The binder covers a mixed surface of SsrA-binding protein: a sheet with exposed aromatic and aliphatic side chains, loops bearing both acidic and basic residues, the end of a neighbouring helix, and one face of the long C-terminal helix.

Target sequence: MAVDPNVKTLVDNRRARFEYDILETYEAGIQLTGTEVKSIRAGKANLQDAFALFRDGEAWLHNLHISPHDTASKVFNHDPTRRRKLLLHRREIDRLRGLVEQKGLTVVPLKLVLNRGWIKAHLGVARGKKLHDKRQAIKERQTQREIQRELKER

Starting design, an 88-residue minibinder: HVESPEERRQRILREIMEVIKEKLREAKERFKKVTDPEDRATLEQQIEDVEYAIKTLSGHLSFPILLGIAKMLRNIERVLDRSERRRQ

The two are predicted to dock like this:
Amino acid sequence: MAVDPNVKTLVDNRRARFEYDILETYEAGIQLTGTEVKSIRAGKANLQDAFALFRDGEAWLHNLHISPHDTASKVFNHDPTRRRKLLLHRREIDRLRGLVEQKGLTVVPLKLVLNRGWIKAHLGVARGKKLHDKRQAIKERQTQREIQRELKER
Amino acid sequence: HVESPEERRQRILREIMEVIKEKLREAKERFKKVTDPEDRATLEQQIEDVEYAIKTLSGHLSFPILLGIAKMLRNIERVLDRSERRRQ
């Protein structure tokens, strides 16, 4: 398999490849602020719980965590978990929306890459892997516990 | 009647979604008291996003989907907590 020497992986979602069968892949632009670009280029982003939603002809990436840029100034950093607009062709948005709404599939980011000076998101259309029933049950219980932690009052 | 493992799984998924909906309602009540314009704009968008996720994904619930929505709710709660601290 050939590797494009002009493409550098900045952040990888290895967990997604173990949890899902990836049926299709898409490359998308991502609308970022200057501080977000700096943080991603430093590798300070986490994709593990991120997913895409498709609304009103637009694509949005949710739960992408980009750490604040480590600067002396405290005045203007980004919100680490704000949603980010994905830049895709309209035909791609319409197809992906149909896959999510009609087929029950999920769209997740597989990696963020630097391609000729631009940060791009590689998206996967994902379906849960069929593993041994015991492994699936263990994974689902772990996720259920994680959900319970997120929903607890603090 | 004895609930099958798959029936139990589907019941658990639905129960979690009901908790999510309840927490969203509570967040919306807290939002009514938020006065900072920047916080209000952020919260309005976050609440709309959760409402859309619930509407779109309720027919095909899974544990990963519910985790994603729960984390979106956690983000709302962080903004509410910060906003409420500034009022005190």

Binder helix 1 lies along Ile147 and Leu151 of the target's C-terminal helix. Helix 2 crosses target Leu53, Arg55 and Arg83, while helix 3 sits between the C-terminal helix and the region around target Phe51. All structures and binding effects described here are computed, and none has been measured. Each mutant is made from the baseline, the best design so far, and compared with it.

What does P64K do in binder helix 3?

Result: It is expected to enhance affinity. Proline only grazes target Tyr20 and Thr143, whereas lysine forms salt bridges with target Glu19 and Asp49 and hydrogen-bonds to the backbone of target Gln48. A long, polar side chain probably suits this acidic patch better than a ring with no hydrogen-bond donor. Lys64 joins the baseline.

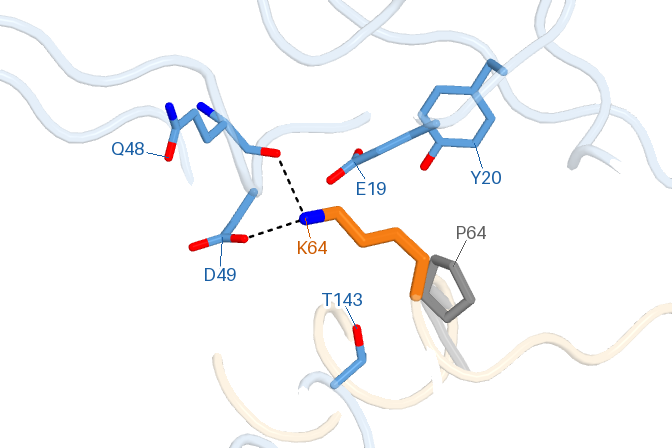
P64K, with the old side chain in gray, the new one in orange, and target Glu19, Tyr20, Gln48, Asp49 and Thr143 in blue. Here and below, any dashes link polar atoms that lie close in one sampled model; only those that persist from model to model count as bonds in the text.

How does helix 2 respond to Q45E/I47L/T56V?

Result: Predicted affinity is about the same, so the baseline stays. Binder Glu45 turns a hydrogen bond with target Arg83 into a salt bridge, and Val56 rests against target Glu101 as threonine does. Neither isoleucine nor leucine at position 47 makes lasting contact with the target.

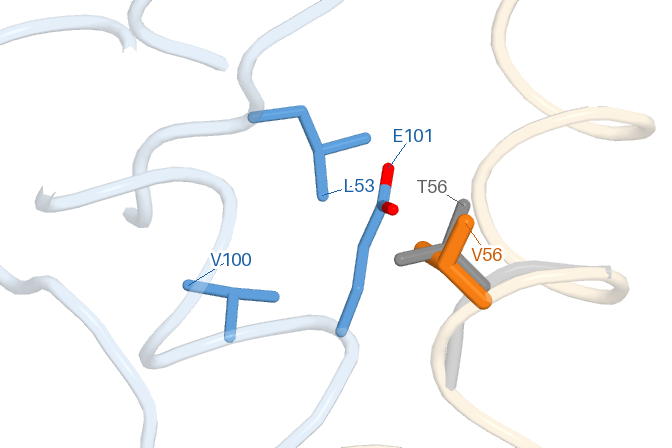
T56V beside target Leu53, Val100 and Glu101.

What happens when G68Q adds a side chain to helix 3?

Result: The modelled interaction gets stronger. Glycine offers only a backbone hydrogen bond to target Asn63. Glutamine keeps that bond and also lies against the ring of target Phe51. Covering this aromatic surface may explain the gain, and glutamine also favors a helix more than glycine does. Gln68 is carried forward with Lys64.

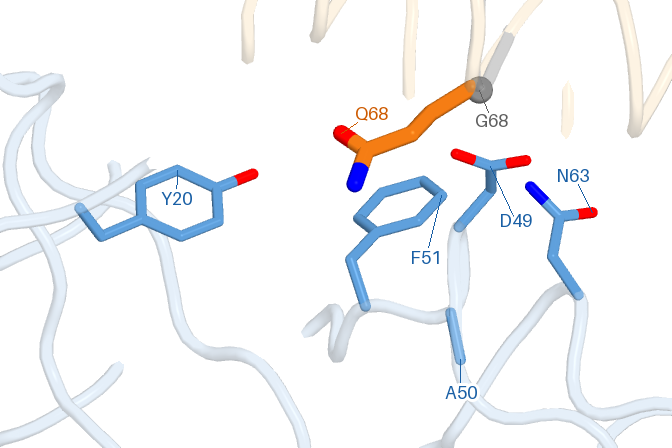
G68Q among target Tyr20, Asp49, Phe51 and Asn63.

How does L57W/F63S/Q68K, spanning helices 2 and 3, compare?

Result: The predicted effect is neutral, and the swaps are not kept. Binder Trp57 extends leucine's contact with target Leu53 to Phe51, Val100 and Gly104. Ser63 hydrogen-bonds to target Glu140 but gives up phenylalanine's contacts with Gln144 and Ile147. Lys68 reaches target Tyr20 and Thr106, while binder Lys64 loses its salt bridges. Gains and losses may cancel, but their separate sizes are unknown.

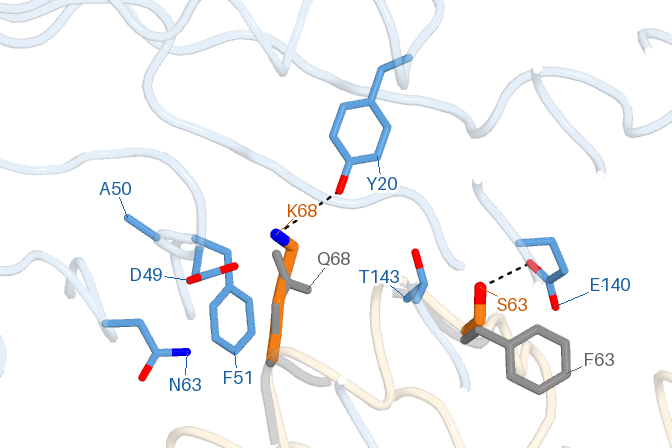
Q68K and F63S with target Tyr20, Phe51, Asn63, Glu140 and Thr143.

What does Q45E do by itself?

Result: Predicted binding is essentially unchanged. Glutamate again pairs with target Arg83, replacing glutamine's hydrogen bond with a salt bridge. The added attraction may be offset by the cost of drawing a charged group out of water. The baseline keeps Gln45.

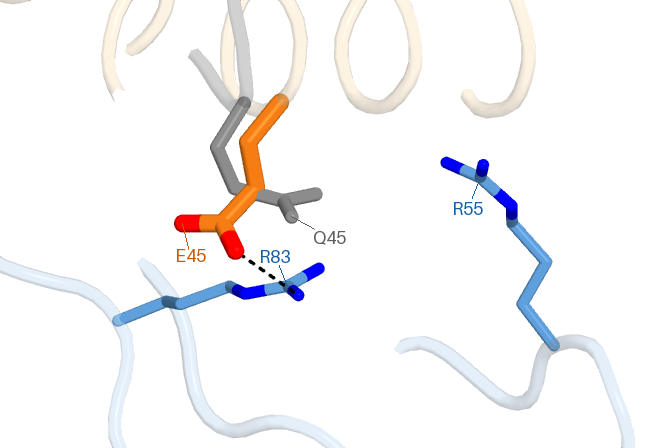
Q45E next to target Arg55 and Arg83.

What follows when Q68Y puts an aromatic ring in helix 3?

Result: Predicted affinity is lower. Tyrosine retains the contacts with target Phe51 and Asn63, hydrogen-bonds to Tyr20, and touches target Asp49 and Thr106. However, binder Lys64 loses its salt bridge to target Asp49 and sits near the like charge of target Arg15. The bulky ring may disturb its neighbours more than its new contacts repay.

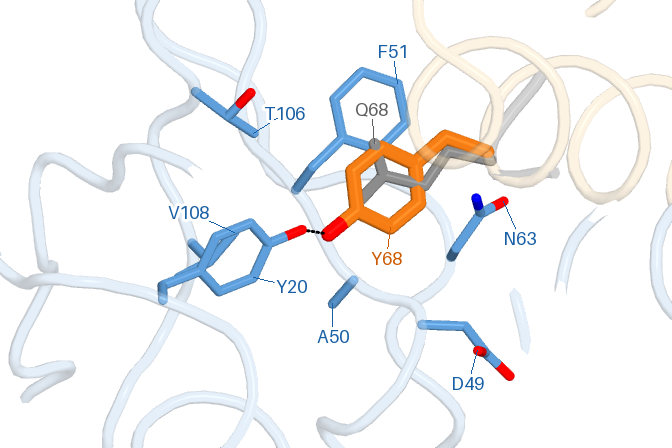
Q68Y with target Tyr20, Asp49, Phe51, Asn63 and Thr106.

How does L24F/L57F/Q68R, with a swap in each helix, fare?

Result: This mutant is predicted to diminish binding. Binder position 24 has no stable target contact before or after. Phe57 adds target Val100 to its Leu53 contact, and Arg68 gains hydrogen bonds to target Tyr20 and Thr106. Binder Lys64 again lies close to target Arg15. The resemblance to Q68Y casts suspicion on Arg68, though no swap is isolated here.

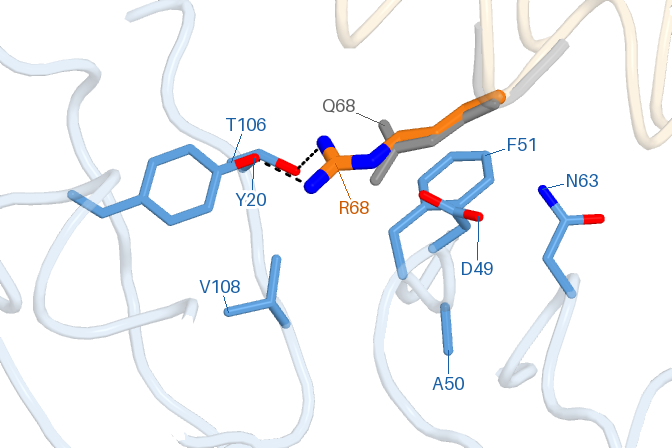
Q68R with target Tyr20, Phe51, Asn63 and Thr106.

What is the effect of L67N, which puts an amide in helix 3?

Result: The modelled interaction gets weaker. Like leucine, asparagine touches target Thr143, Glu146 and Ile147, and it adds a hydrogen bond to Glu146. Binder Lys71 even gains salt bridges to target Glu146 and Glu150. These apparently cannot replace leucine's nonpolar surface against Ile147, and asparagine's lower helix propensity may add to the cost.

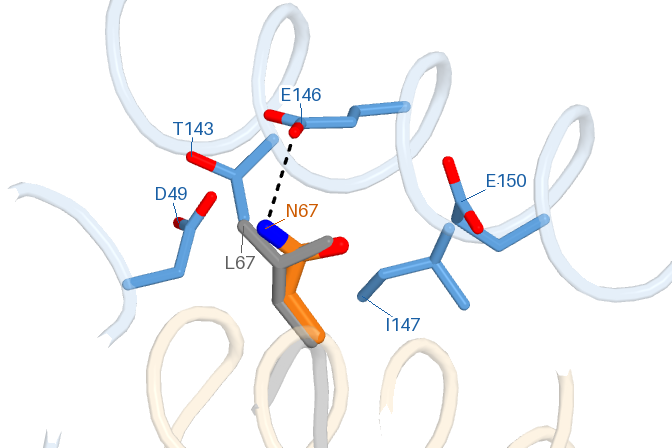
L67N facing target Thr143, Glu146, Ile147 and Glu150.

And the same amide one turn earlier, in F63N?

Result: Predicted affinity holds about level. Phenylalanine lies across target Glu140, Thr143, Gln144 and Ile147. Asparagine keeps most of that footprint and hydrogen-bonds to Glu140 and Gln144, although binder Arg9 loses its salt bridge to Glu140. This largely polar stretch seems to accept either kind of side chain. Phe63 stays.

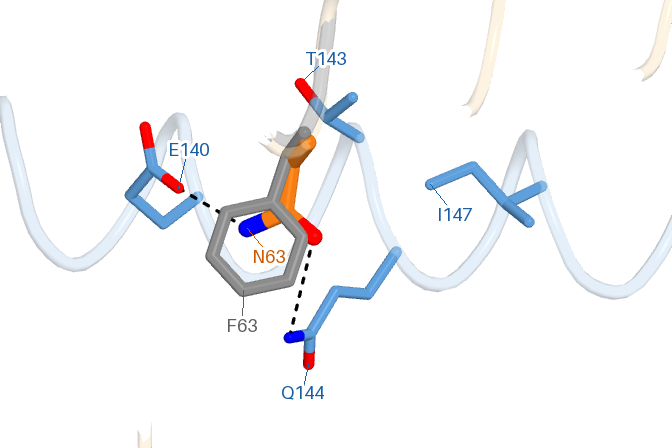
F63N facing target Glu140, Thr143, Gln144 and Ile147.

What does K23V do in helix 1?

Result: Little change in binding is expected. Lysine leans on target Leu151 and hydrogen-bonds to its backbone, and the shorter valine does neither. Meanwhile binder Glu26 moves away from the like charge of target Glu153 and pairs with Arg154, which may compensate. The swap is not kept.

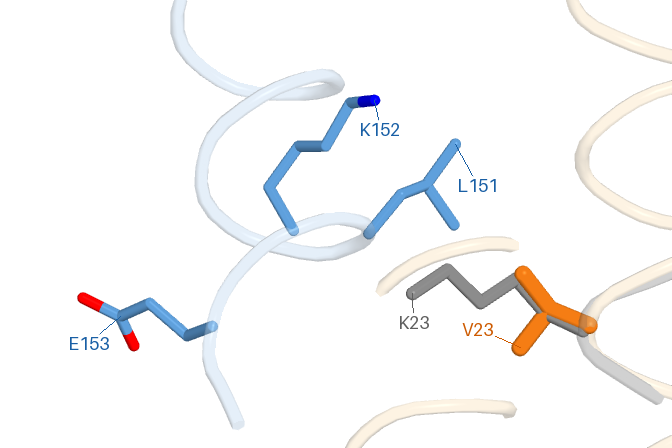
K23V near target Leu151, Lys152 and Glu153.

How does K64H play out at the acidic patch?

Result: The modelled interaction is about as strong as before. Lysine's salt bridges give way to hydrogen bonds from histidine to target Tyr20 and Asp49, and the ring also touches target Arg15 and Glu19. This suggests that polar bonding can serve here without a salt bridge. Lys64 remains in the baseline.

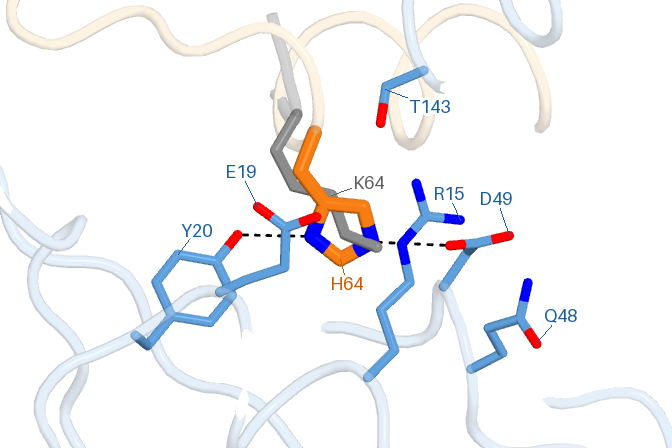
K64H among target Arg15, Glu19, Tyr20 and Asp49.

What comes of E48D/Q68M/N75K in helices 2 and 3?

Result: The predicted effect is slightly negative. Binder Asp48 forms a salt bridge with target Arg55, which glutamate hardly contacts, and Lys75 adds a hydrogen bond to the backbone of target Thr81. Met68 spreads from target Phe51 onto Asp49 and Thr106. Binder Lys64 once more approaches target Arg15, a possible cost, but the loss cannot be assigned to any single swap.

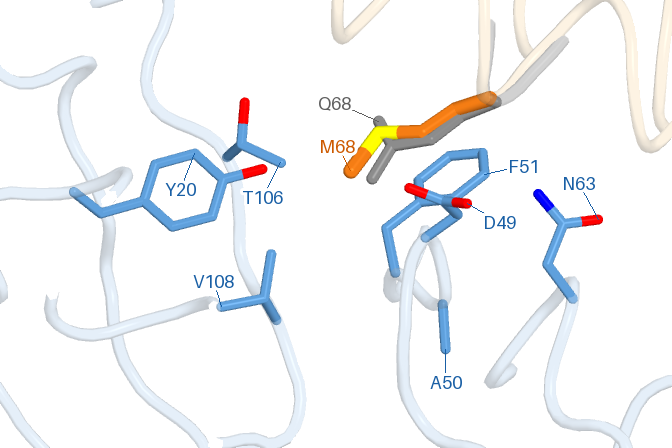
Q68M with target Asp49, Phe51, Asn63 and Thr106.

What if T56Y enlarges a side chain in helix 2?

Result: Predicted affinity scarcely moves. Tyrosine sits against target Glu101 just as threonine does, and its ring finds no new partner. Extra bulk alone appears to offer little at this position, and the baseline is unchanged.

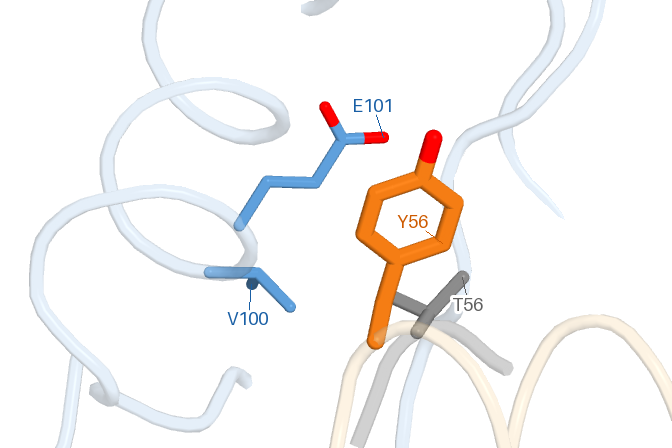
T56Y beside target Val100 and Glu101.

How does K64F in helix 3 compare with the baseline?

Result: It is expected to reduce affinity slightly. Phenylalanine touches target Arg15, Glu19, Tyr20 and Asp49, as histidine does, but makes neither histidine's hydrogen bonds nor lysine's salt bridges. Surface contact seems to recover much, though not all, of what a polar side chain provides.

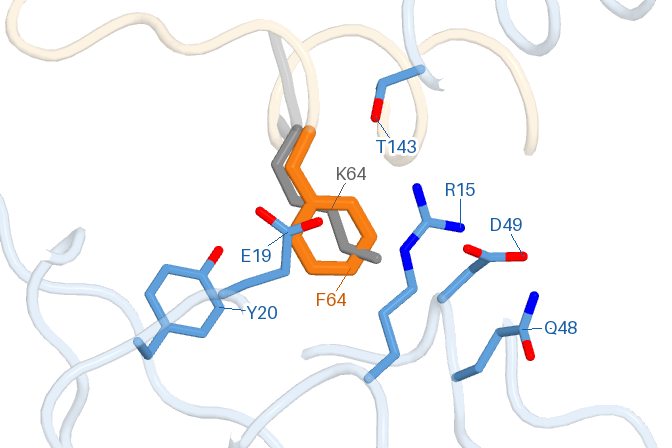
K64F among target Arg15, Glu19, Tyr20 and Asp49.

What happens when R9G removes a side chain from helix 1?

Result: No clear shift in binding is predicted. Arginine's contact and salt bridge with target Glu140 disappear, and glycine puts nothing in their place. The ion pair probably contributes little, as is common where water can compete for both charges. The baseline retains Arg9.

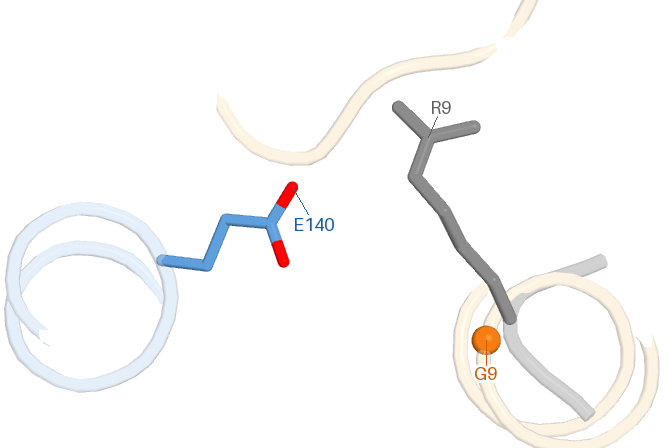
R9G opposite target Glu140.

What happens when Q68A shortens a side chain in helix 3?

Result: Predicted affinity is much lower. Alanine still touches target Phe51 and keeps the backbone hydrogen bond to target Asn63. Binder Tyr52 loses contact with target Leu53, but that also occurs in neutral mutants. A methyl group may fill the site less well than glutamine, although the contacts do not explain so large a drop.

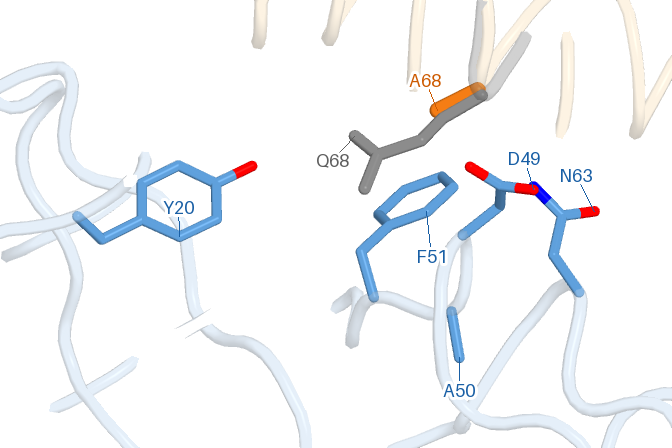
Q68A among target Tyr20, Asp49, Phe51 and Asn63.

How does helix 2 respond to E48S/T56V/L57F?

Result: The mutant is predicted to boost binding slightly. Binder Ser48 hydrogen-bonds to target Arg55 through both backbone and side chain, where glutamate makes only marginal contact. Val56 touches target Val100 as well as Glu101, and Phe57 trades leucine's contact with target Leu53 for Phe51 and Val100. Fuller coverage of this nonpolar patch may help, but no swap can take the credit alone. All three enter the baseline.

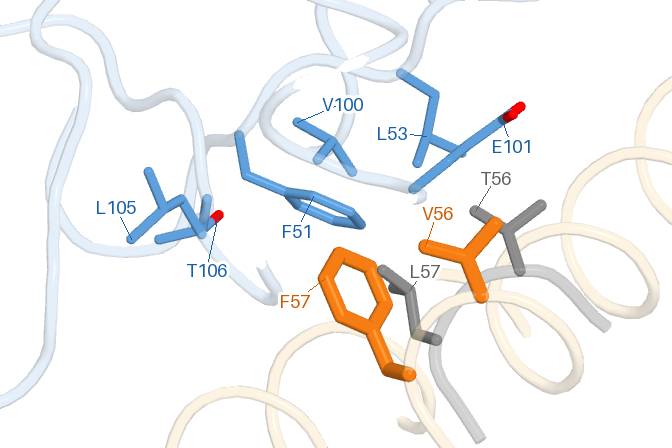
L57F and T56V with target Phe51, Leu53, Val100 and Glu101.

The best design overall is E48S/T56V/L57F/P64K/G68Q. Its predicted affinity is much higher than that of the start, and its interface is modelled with confidence.

Final sequence: HVESPEERRQRILREIMEVIKEKLREAKERFKKVTDPEDRATLEQQISDVEYAIKVFSGHLSFKILLQIAKMLRNIERVLDRSERRRQ

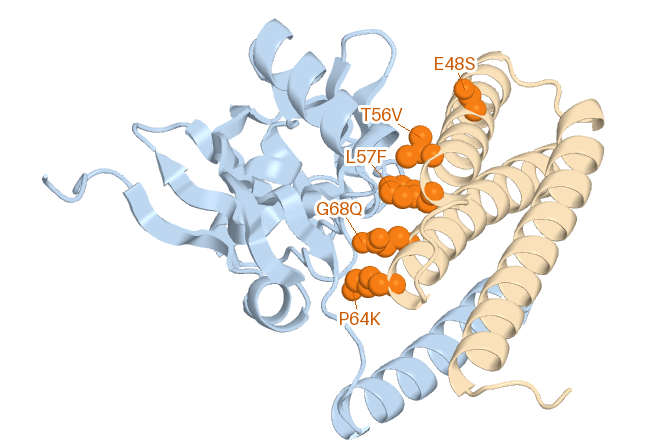
The whole final complex, with the target in pale blue, the binder in pale orange, and side chains that differ from the start as orange spheres.

Against this target, the predictions put most weight on binder helix 3. They favor glutamine at position 68, where in the final design it covers target Phe51 and hydrogen-bonds to the backbone of target Asp49. At position 64 they favor a polar donor, lysine or histidine, facing target Glu19 and Asp49. At position 67 they favor nonpolar leucine against target Ile147.

On helix 2, the predictions modestly favor a small hydrogen-bonding residue at 48 together with nonpolar residues at 56 and 57 over target Val100. Binder Asp49, paired with target Arg55 and Arg83, and binder Tyr52 and Met72 on the sheet also carry the modelled interface, though no mutant tests them. Positions 9, 23, 45 and 63 tolerate the swaps tried.

The predictions argue against glycine, alanine or tyrosine at 68, asparagine at 67, and proline or, more mildly, phenylalanine at 64. Arginine and methionine at 68 are also doubtful, though seen only alongside other swaps. Like tyrosine, they appear in mutants that gain contacts yet bring binder Lys64 close to target Arg15.